# Editing a nanobody against an ACT domain-containing protein

The target was an ACT domain-containing protein from Bacillota.

Target sequence: MLVKQLSVFMENRPGRLYKLTHALGKEGIDFVTLSIADTKDFGIVRFIARDNERAFEILKNEGFTVGITELIGVEVADKPNALAEVVALMEQENINIEYLYSFVLTNHNTAKILMRVNDTERAVKILEQKGIKLLSEKIL

Starting nanobody, numbered sequentially along the chain: QLQLVESGGGLVQAGGSLRLSCTASGSTGDAGWFRQGPGKEREFVAYINLSATDIYYADSVKGRFTISRDNAKNTLYLQMNSLKSEDTAVYYCAAIDAANTKVSVWGKGTRVTVSS

Modelled complex:
């Protein structure tokens, strides 16, 4: 299944990241992962929260422009070659990885990788056919 | 160097429609439309990723504006329907670096004026 990521579209103004984190923090929102862009002009803050639905509503009510992106999550062995094999498989199948990033590892010899690709349905099918473990929001 | 040129702006009466175009000298990756109204800061309007599978709108334009792209022509579009006076602004297209999640190139802008 797919993992839902929140995206917040922000203008380049002092204190914008603080406003975002403060709005979520005062409501007790816990982050699974956070990716922060350089915001010289405009940026997109990407993150996954433990309670994505509540985080979405909080940010929407605070006036933020919030979007939802579906990502492919995979669990791989915590070895350099394991990630390279996933990347090579996408390349071999002519699927473009638009971006990817990892979670903080919590307890295992595995890594959790999130990626956005240009052909999600085909990528999921290929990954399943190769026996690669897919993540869902419930497994995160 | 990547160049972005907007067109299609002009004067339109409230309730009317305009279609903006943005022609790029090469691939933009992800892309978006932004606008700056009189005395206001630049604000996000719409976003579209390279594959057009991921599209978002500011709440103020959702349901009225439609972003699209033709990658073969390196062209980004914004269809603006049911225009309101608060839509008066200079509209900018932007190339967005998906890996760094930031605007990498801004267009020069095209002015849209909505009269009542």
């Amino acid at each position: 299944m797919l993992v839902k990521q929140l995206s917040v579209f922000m203008e380049n103004r002092p204190g914008r990241l603080y406003k975002l984190t403060h709005a979520l923090g005062k409501e007790g929102i816990d982050f699974v992962t956070l990716s922060i862009a350089d915001t010289k002009d405009f940026g997109i803050v990407r993150f996954i929260a433990r309670d994505n639905e509540r985080a979405f509503e909080i940010l929407k009510n605070e006036g933020f422009t919030v979007g939802i992106t579906e990502l492919i999550g995979v669990e791989v062995a915590d070895k350099p070659n394991a990630l390279a094999e996933v990347v090579a498989l996408m390349e071999q199948e002519n699927i473009n990885i638009e971006y990817l990033y990892s979670f903080v590892l919590t307890n295992h010899n595995t890594a959790k990788i999130l990626m956005r690709v240009n052909d999600t349905e085909r990528a999921v099918k290929i990954l399943e056919q190769k026996g690669i473990k897919l993540l869902s929001e419930k497994i995160l | 160097q990547l160049q972005l040129v907007e067109s299609g702006g002009g004067l339109v009466q409230a309730g009317g429609s305009l279609r903006l175009s943005c022609t790029a000298s090469g691939s933009t990756g992800d892309a978006g439309w932004f606008r700056q109204g009189p005395g206001k800061e630049r604000e996000f309007v719409a976003y579209i990723n390279l594959s057009a599978t991921d599209i978002y709108y500011a709440d103020s334009v959702k349901g009225r504006f439609t972003i699209s792209r033709d990658n073969a022509k390196n062209t980004l579009y914004l269809q603006m329907n049911s225009l309101k006076s608060e839509d008066t602004a200079v509209y900018y297209c932007a190339a967005i670096d998906a890996a760094n999640t930031k605007v990498s190139v801004w267009g020069k802008g095209t002015r849209v004026t909505v009269s009542s």

All structures and binding outcomes here are computed predictions, and none was measured in an experiment.

## Round 1: Y56→S

Replacing the binder's Y56, just after CDR2, with serine reduced predicted binding. The edit traded a broad aromatic ring for a small polar side chain. Neither version could be placed reliably on the target, so no particular lost contact could be blamed. The starting design remained the parent, the running best on which each edit was made.

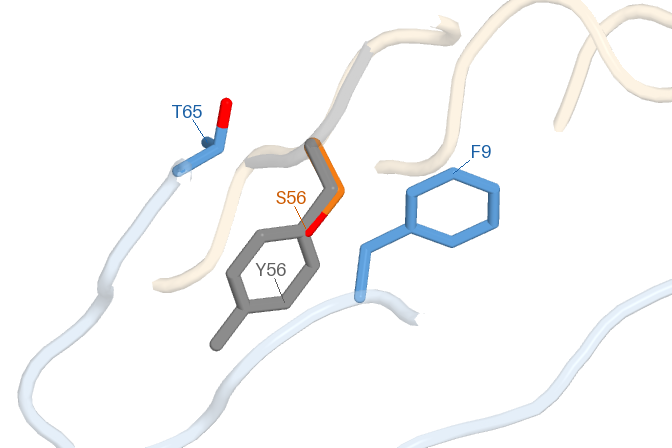
Y56→S near target F9 and T65, with the old binder laid onto the new pose, the old side chain gray, the new one orange and target residues blue. In every panel, a dashed line is a polar contact in that particular model; some don't hold up in repeat predictions, and the text doesn't count them.

## Round 2: Y56→W

With tryptophan at the same position, predicted binding was essentially unchanged. Taken with the serine result, this hinted that a large aromatic side chain was useful here, though the binding geometry was too uncertain to show why. Tyrosine stayed.

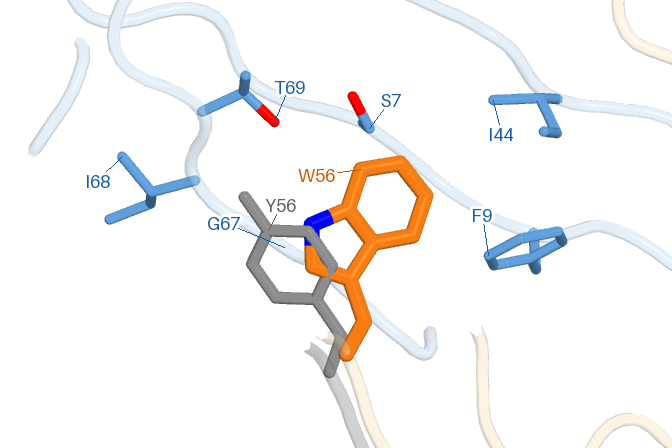
Y56→W with target S7, F9, I44 and G67 to T69.

## Round 3: Y47→R

The Y47→R variant, altered in the strand leading into CDR2, was predicted to bind worse. A flexible, positively charged chain had replaced a flat ring, but without a dependable model of the complex, the effects of charge and shape could not be separated. The edit was dropped.

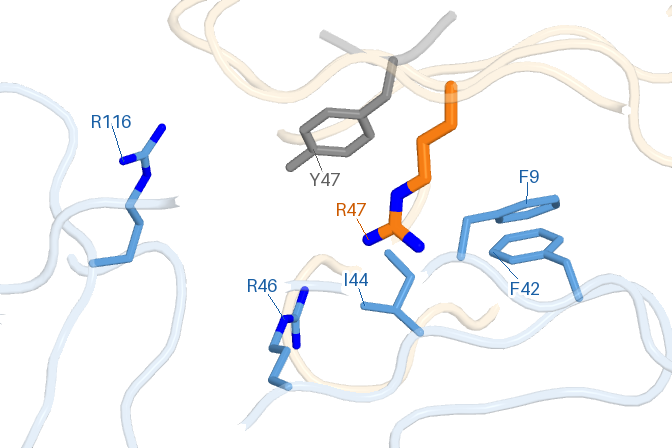
Y47→R with target F9, F42, I44, R46 and R116.

## Round 4: I96→F

Near the start of CDR3, I96→F left predicted binding about where it was. The side chain became larger and aromatic while staying hydrophobic, and the nanobody still had no well-defined position on the target. The parent kept isoleucine.

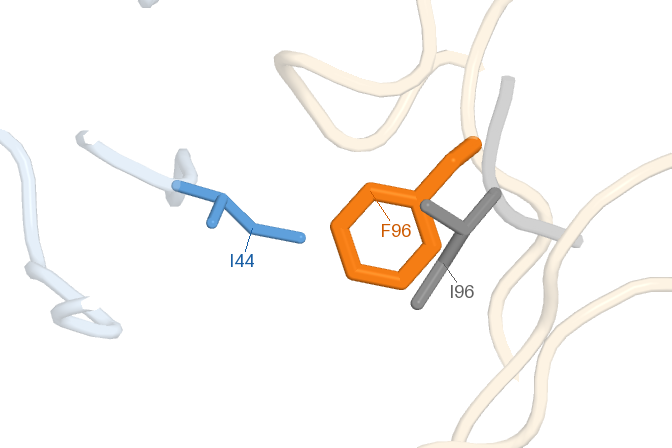
I96→F shown with target I44.

## Round 5: Y47→Q

Glutamine in place of the binder's Y47 was inferior by the score and was not retained. There were again no trustworthy contacts to compare. Since a neutral and a charged replacement had both fallen short, losing the tyrosine ring seemed a likelier cause than the charge of arginine alone.

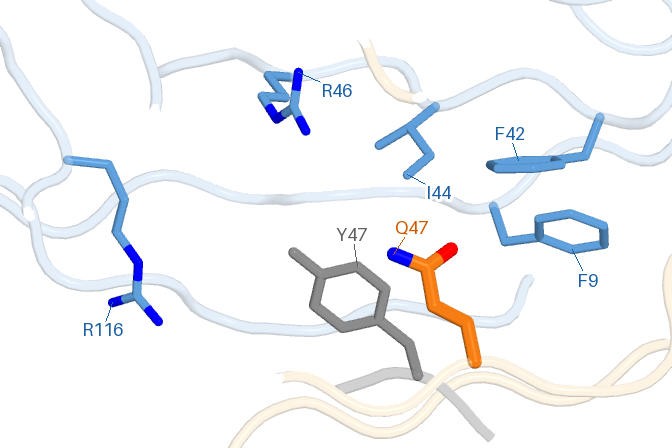
Y47→Q with target F9, F42, I44, R46 and R116.

## Round 6: V103→I

The CDR3 edit V103→I made no appreciable difference to predicted binding. It added one carbon to a branched hydrophobic side chain, and the arrangement of the complex remained unresolved. Valine was kept.

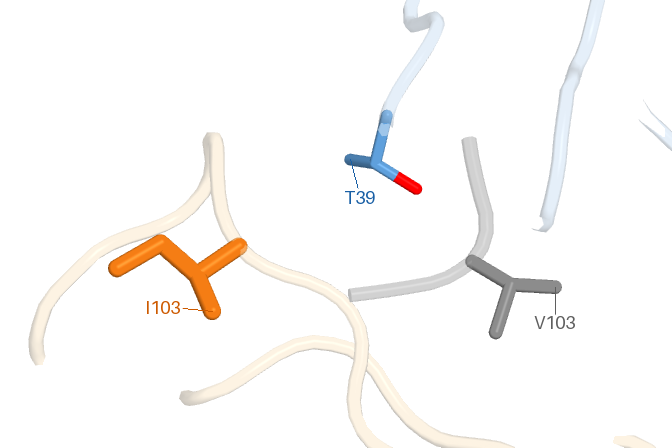
V103→I near target T39, with the old binder superimposed on the new pose.

## Round 7: T53→V

Predicted binding held level when T53 in CDR2 became valine. Swapping a hydroxyl for a methyl preserves shape while removing hydrogen-bonding ability, but with neither version convincingly docked, this said little about what the site preferred. Threonine remained.

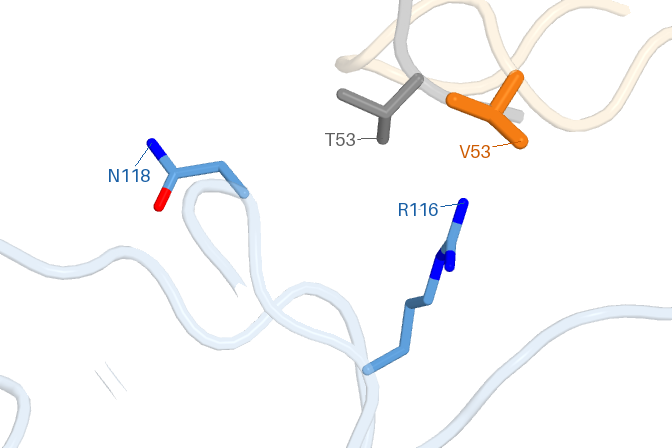
T53→V shown with target R116 and N118.

## Round 8: D54→E

With D54→E in CDR2, the modelled interface improved greatly. Whereas the aspartate version had no reliable placement, the nanobody now took up a defined one, in which E54 hydrogen-bonded to target S7 and T69 and also rested against T69.

Both side chains carry the same charge, so the likely difference was reach. Glutamate's extra methylene could bring the carboxylate within range of the hydroxyls on these target strands. This variant became the parent.

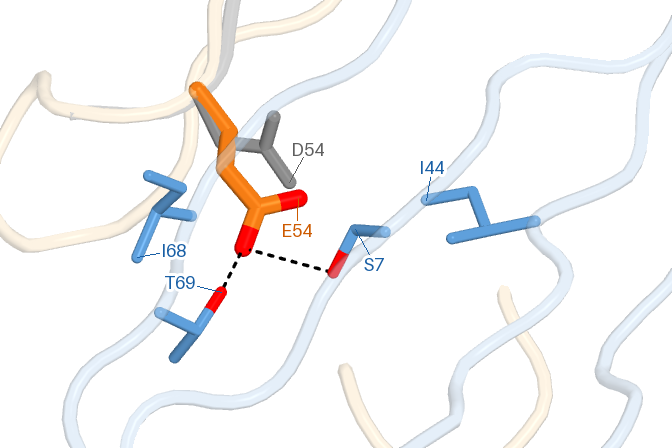
D54→E with target S7, I44, I68 and T69, the old binder overlaid on the new pose.

## Round 9: N100→A

Trimming N100 in CDR3 to alanine sharply reduced predicted binding. Asparagine had only grazed the target loop at A37, D38 and T39, and alanine still brushed A37 and T39, so the local contacts did not explain so large a fall.

Elsewhere, binder F44, L50 and Y56 lost their packing against target F42, N118 and I44, respectively. Binder F34 met target F42, and binder E54 gained a salt bridge to target R116. Asparagine may have supported a CDR3 shape that seated the whole nanobody, and it stayed in the parent.

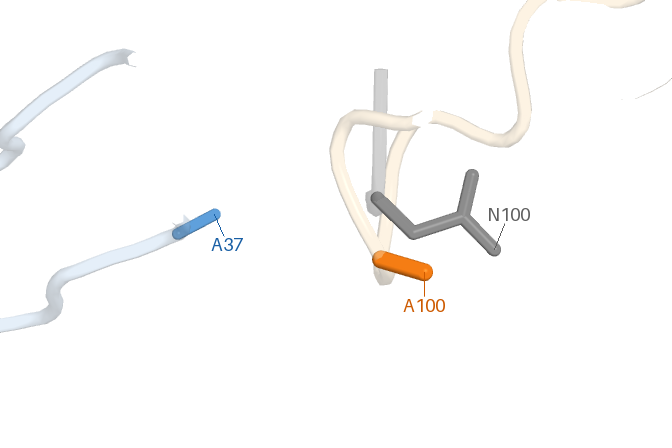
N100→A beside target A37.

## Round 10: N49→Q

Lengthening N49 in CDR2 to glutamine gave what was expected to be a weaker binder. Asparagine had made only glancing contact with target R116, whereas glutamine packed against it. New hydrogen bonds joined binder E54 to the backbone of target T69, and the backbone of binder T101 to target T39.

However, binder F34 again replaced F44 against target F42, and binder Y56 came away from target I44. The disturbed hydrophobic packing plausibly outweighed the added bonds. The edit was set aside.

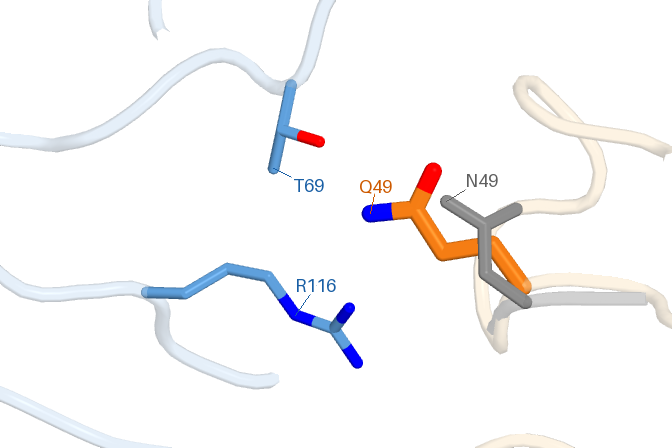
N49→Q with target T69 and R116.

## Round 11: T101→D

The modelled interface deteriorated when T101 in CDR3 became aspartate. Threonine had lain against target A37, F42 and I44. Aspartate kept those neighbours and added a salt bridge to target R46, while binder F34 gained contact with target F42.

Meanwhile, binder A98 lost both its backbone hydrogen bond to target R46 and its packing on target Y99. Those losses, and the cost of putting a charge on a hydrophobic patch, probably exceeded the gains, even though binder D59 no longer sat close to the like-charged target E11. The parent was unchanged.

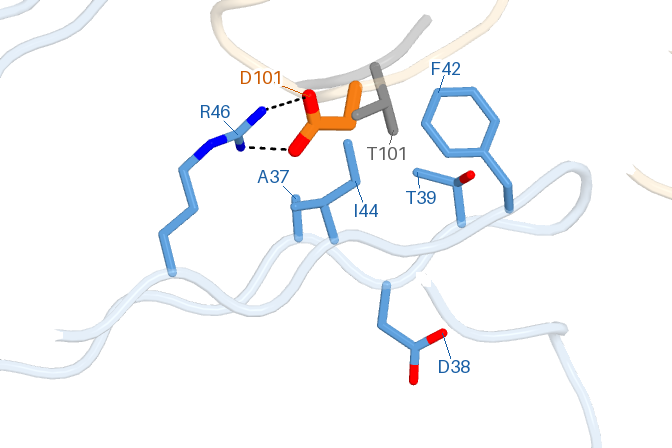
T101→D among target A37, D38, T39, F42, I44 and R46.

## Round 12: T101→P

A variant with proline at position 101 was predicted to bind worse than the parent. The ring touched target A37, F42 and I44, as threonine had, and binder A99 gained packing on target Y99. Yet binder F44 and Y56 lost their respective contacts with target F42 and I44. Proline is nonpolar, but it restricts the backbone and lacks an amide hydrogen, which may have changed how the loop sat. It was not carried forward.

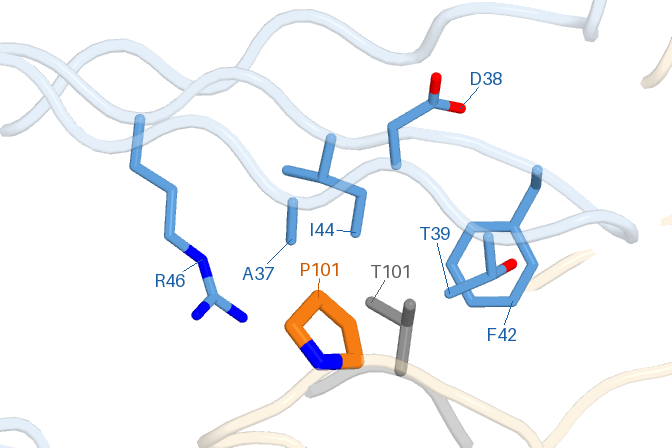
T101→P with target A37 to T39, F42, I44 and R46.

## Round 13: S51→Y

Exchanging S51 in CDR2 for tyrosine improved predicted binding. Serine had made no consistent contact with the target. Tyrosine hydrogen-bonded to the backbone of target V117 and T120 and to the T120 side chain, where a strand leads through a short loop into a helix.

The long, rigid side chain seemingly delivered a hydroxyl to partners that serine could not reach. Binder E54 also gained packing on target S7, while binder K102 lost its packing on target T39. Y51 joined E54 in the new parent.

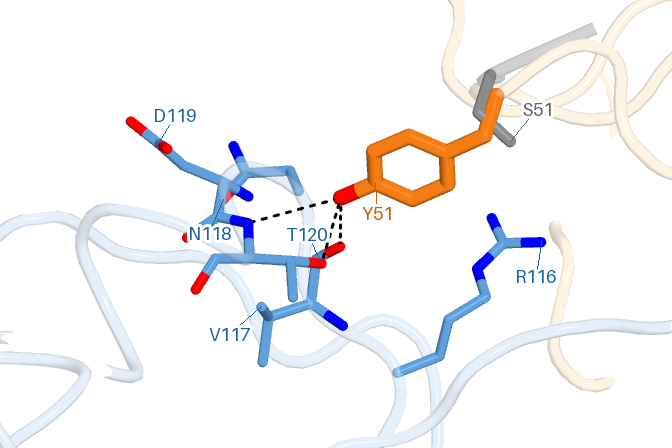
S51→Y beside the target stretch from R116 to T120.

## Round 14: D30→S

In CDR1, D30→S was far inferior by the score. Aspartate had formed a salt bridge with target R116 while lying near the like-charged target E98. Serine removed the potential repulsion along with the attraction, and the nanobody could no longer be placed with confidence. This suggested that the salt bridge mattered much more than the nearby acid. D30 was retained.

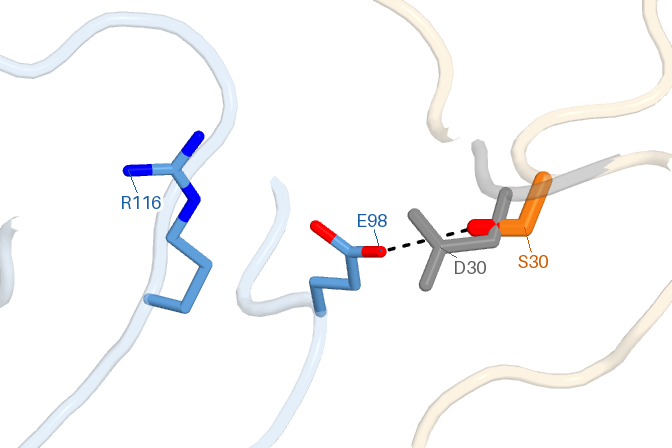
D30→S with target E98 and R116.

## Round 15: D30→Y

Tyrosine at position 30 was expected to make a much weaker binder. Once more, a defined complex with a salt bridge to target R116 gave way to an uncertain one. Neither a small nor a large hydroxyl-bearing residue had substituted for aspartate, pointing to negative charge as the likely requirement. The edit was discarded.

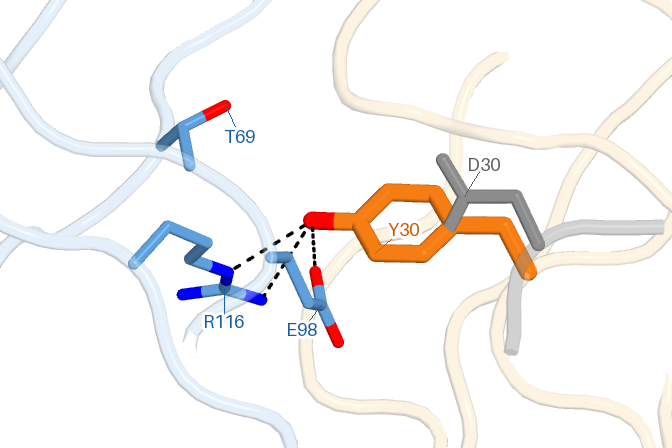
D30→Y with target T69, E98 and R116.

## Round 16: T101→L

The CDR3 variant T101→L was predicted to bind far better. Leucine kept threonine's contacts with target A37, F42 and I44 and extended them to G43. Elsewhere, binder T53 lost a hydrogen bond to the backbone of target I68, apparently at little cost.

Leucine probably filled this hydrophobic patch more completely than threonine, without the charge of aspartate or the backbone restriction of proline. The parent now carried L101 along with Y51 and E54.

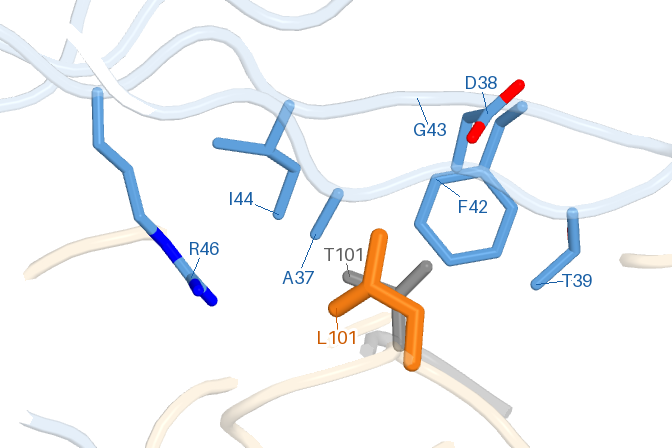
T101→L with target A37 to T39, F42, G43, I44 and R46.

## Round 17: L101→W

When the binder's L101 became tryptophan, predicted binding was greatly reduced. Leucine had fitted against target A37, F42, G43 and I44, whereas the tryptophan variant had no dependable binding geometry. The rigid double ring was probably too bulky for the site, although no specific clash could be established. Leucine stayed.

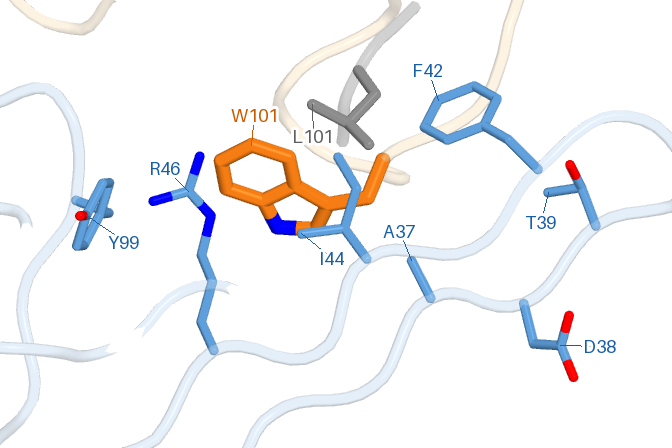
L101→W with target A37 to T39, F42, I44, R46 and Y99.

## The final design: S51→Y, D54→E and T101→L

The best design of the series was the one from round 16. It was predicted to bind far better than the start, and its interface was modelled with confidence.

Final sequence: QLQLVESGGGLVQAGGSLRLSCTASGSTGDAGWFRQGPGKEREFVAYINLYATEIYYADSVKGRFTISRDNAKNTLYLQMNSLKSEDTAVYYCAAIDAANLKVSVWGKGTRVTVSS

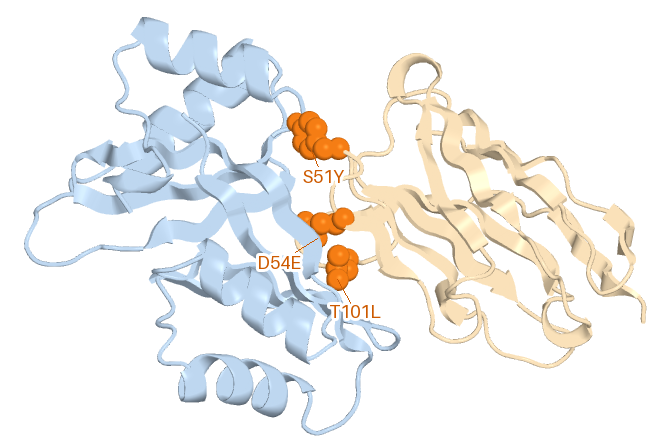
The whole final complex, with the target pale blue, the binder pale orange and the side chains changed by S51→Y, D54→E and T101→L as orange spheres.

## What this target wants from a binder

The predictions favored hydrophobic cover for the target's strand surface around F9, F42 and I44. In the final model, binder F44 lay against target F9, D41 and F42, binder Y47 against target F42 and I44, and binder Y56 against target F9, I44 and T65. Beside these aromatics, position 101 did best with leucine, a medium-sized aliphatic side chain. Binder A98 packed on target Y99 and hydrogen-bonded through its backbone to target R46.

At the polar sites, the models favored suitable charge and sufficient reach. That meant an aspartate at binder position 30 for target R116, a glutamate at 54 for target S7 and T69, and a tyrosine at 51 for target T120 and the backbone of V117. Binder N49 and T53 also hydrogen-bonded to target T69.

The predictions argued against removing the charge at binder position 30, replacing the rings at 47 or 56 with nonaromatic polar residues, lengthening N49, or cutting N100 back to alanine. At 101 they disfavored aspartate, proline and tryptophan. An added hydrogen bond or salt bridge was no guarantee of better predicted binding, and the favored designs kept the binder's F44 and Y56 seated on the target's F42 and I44.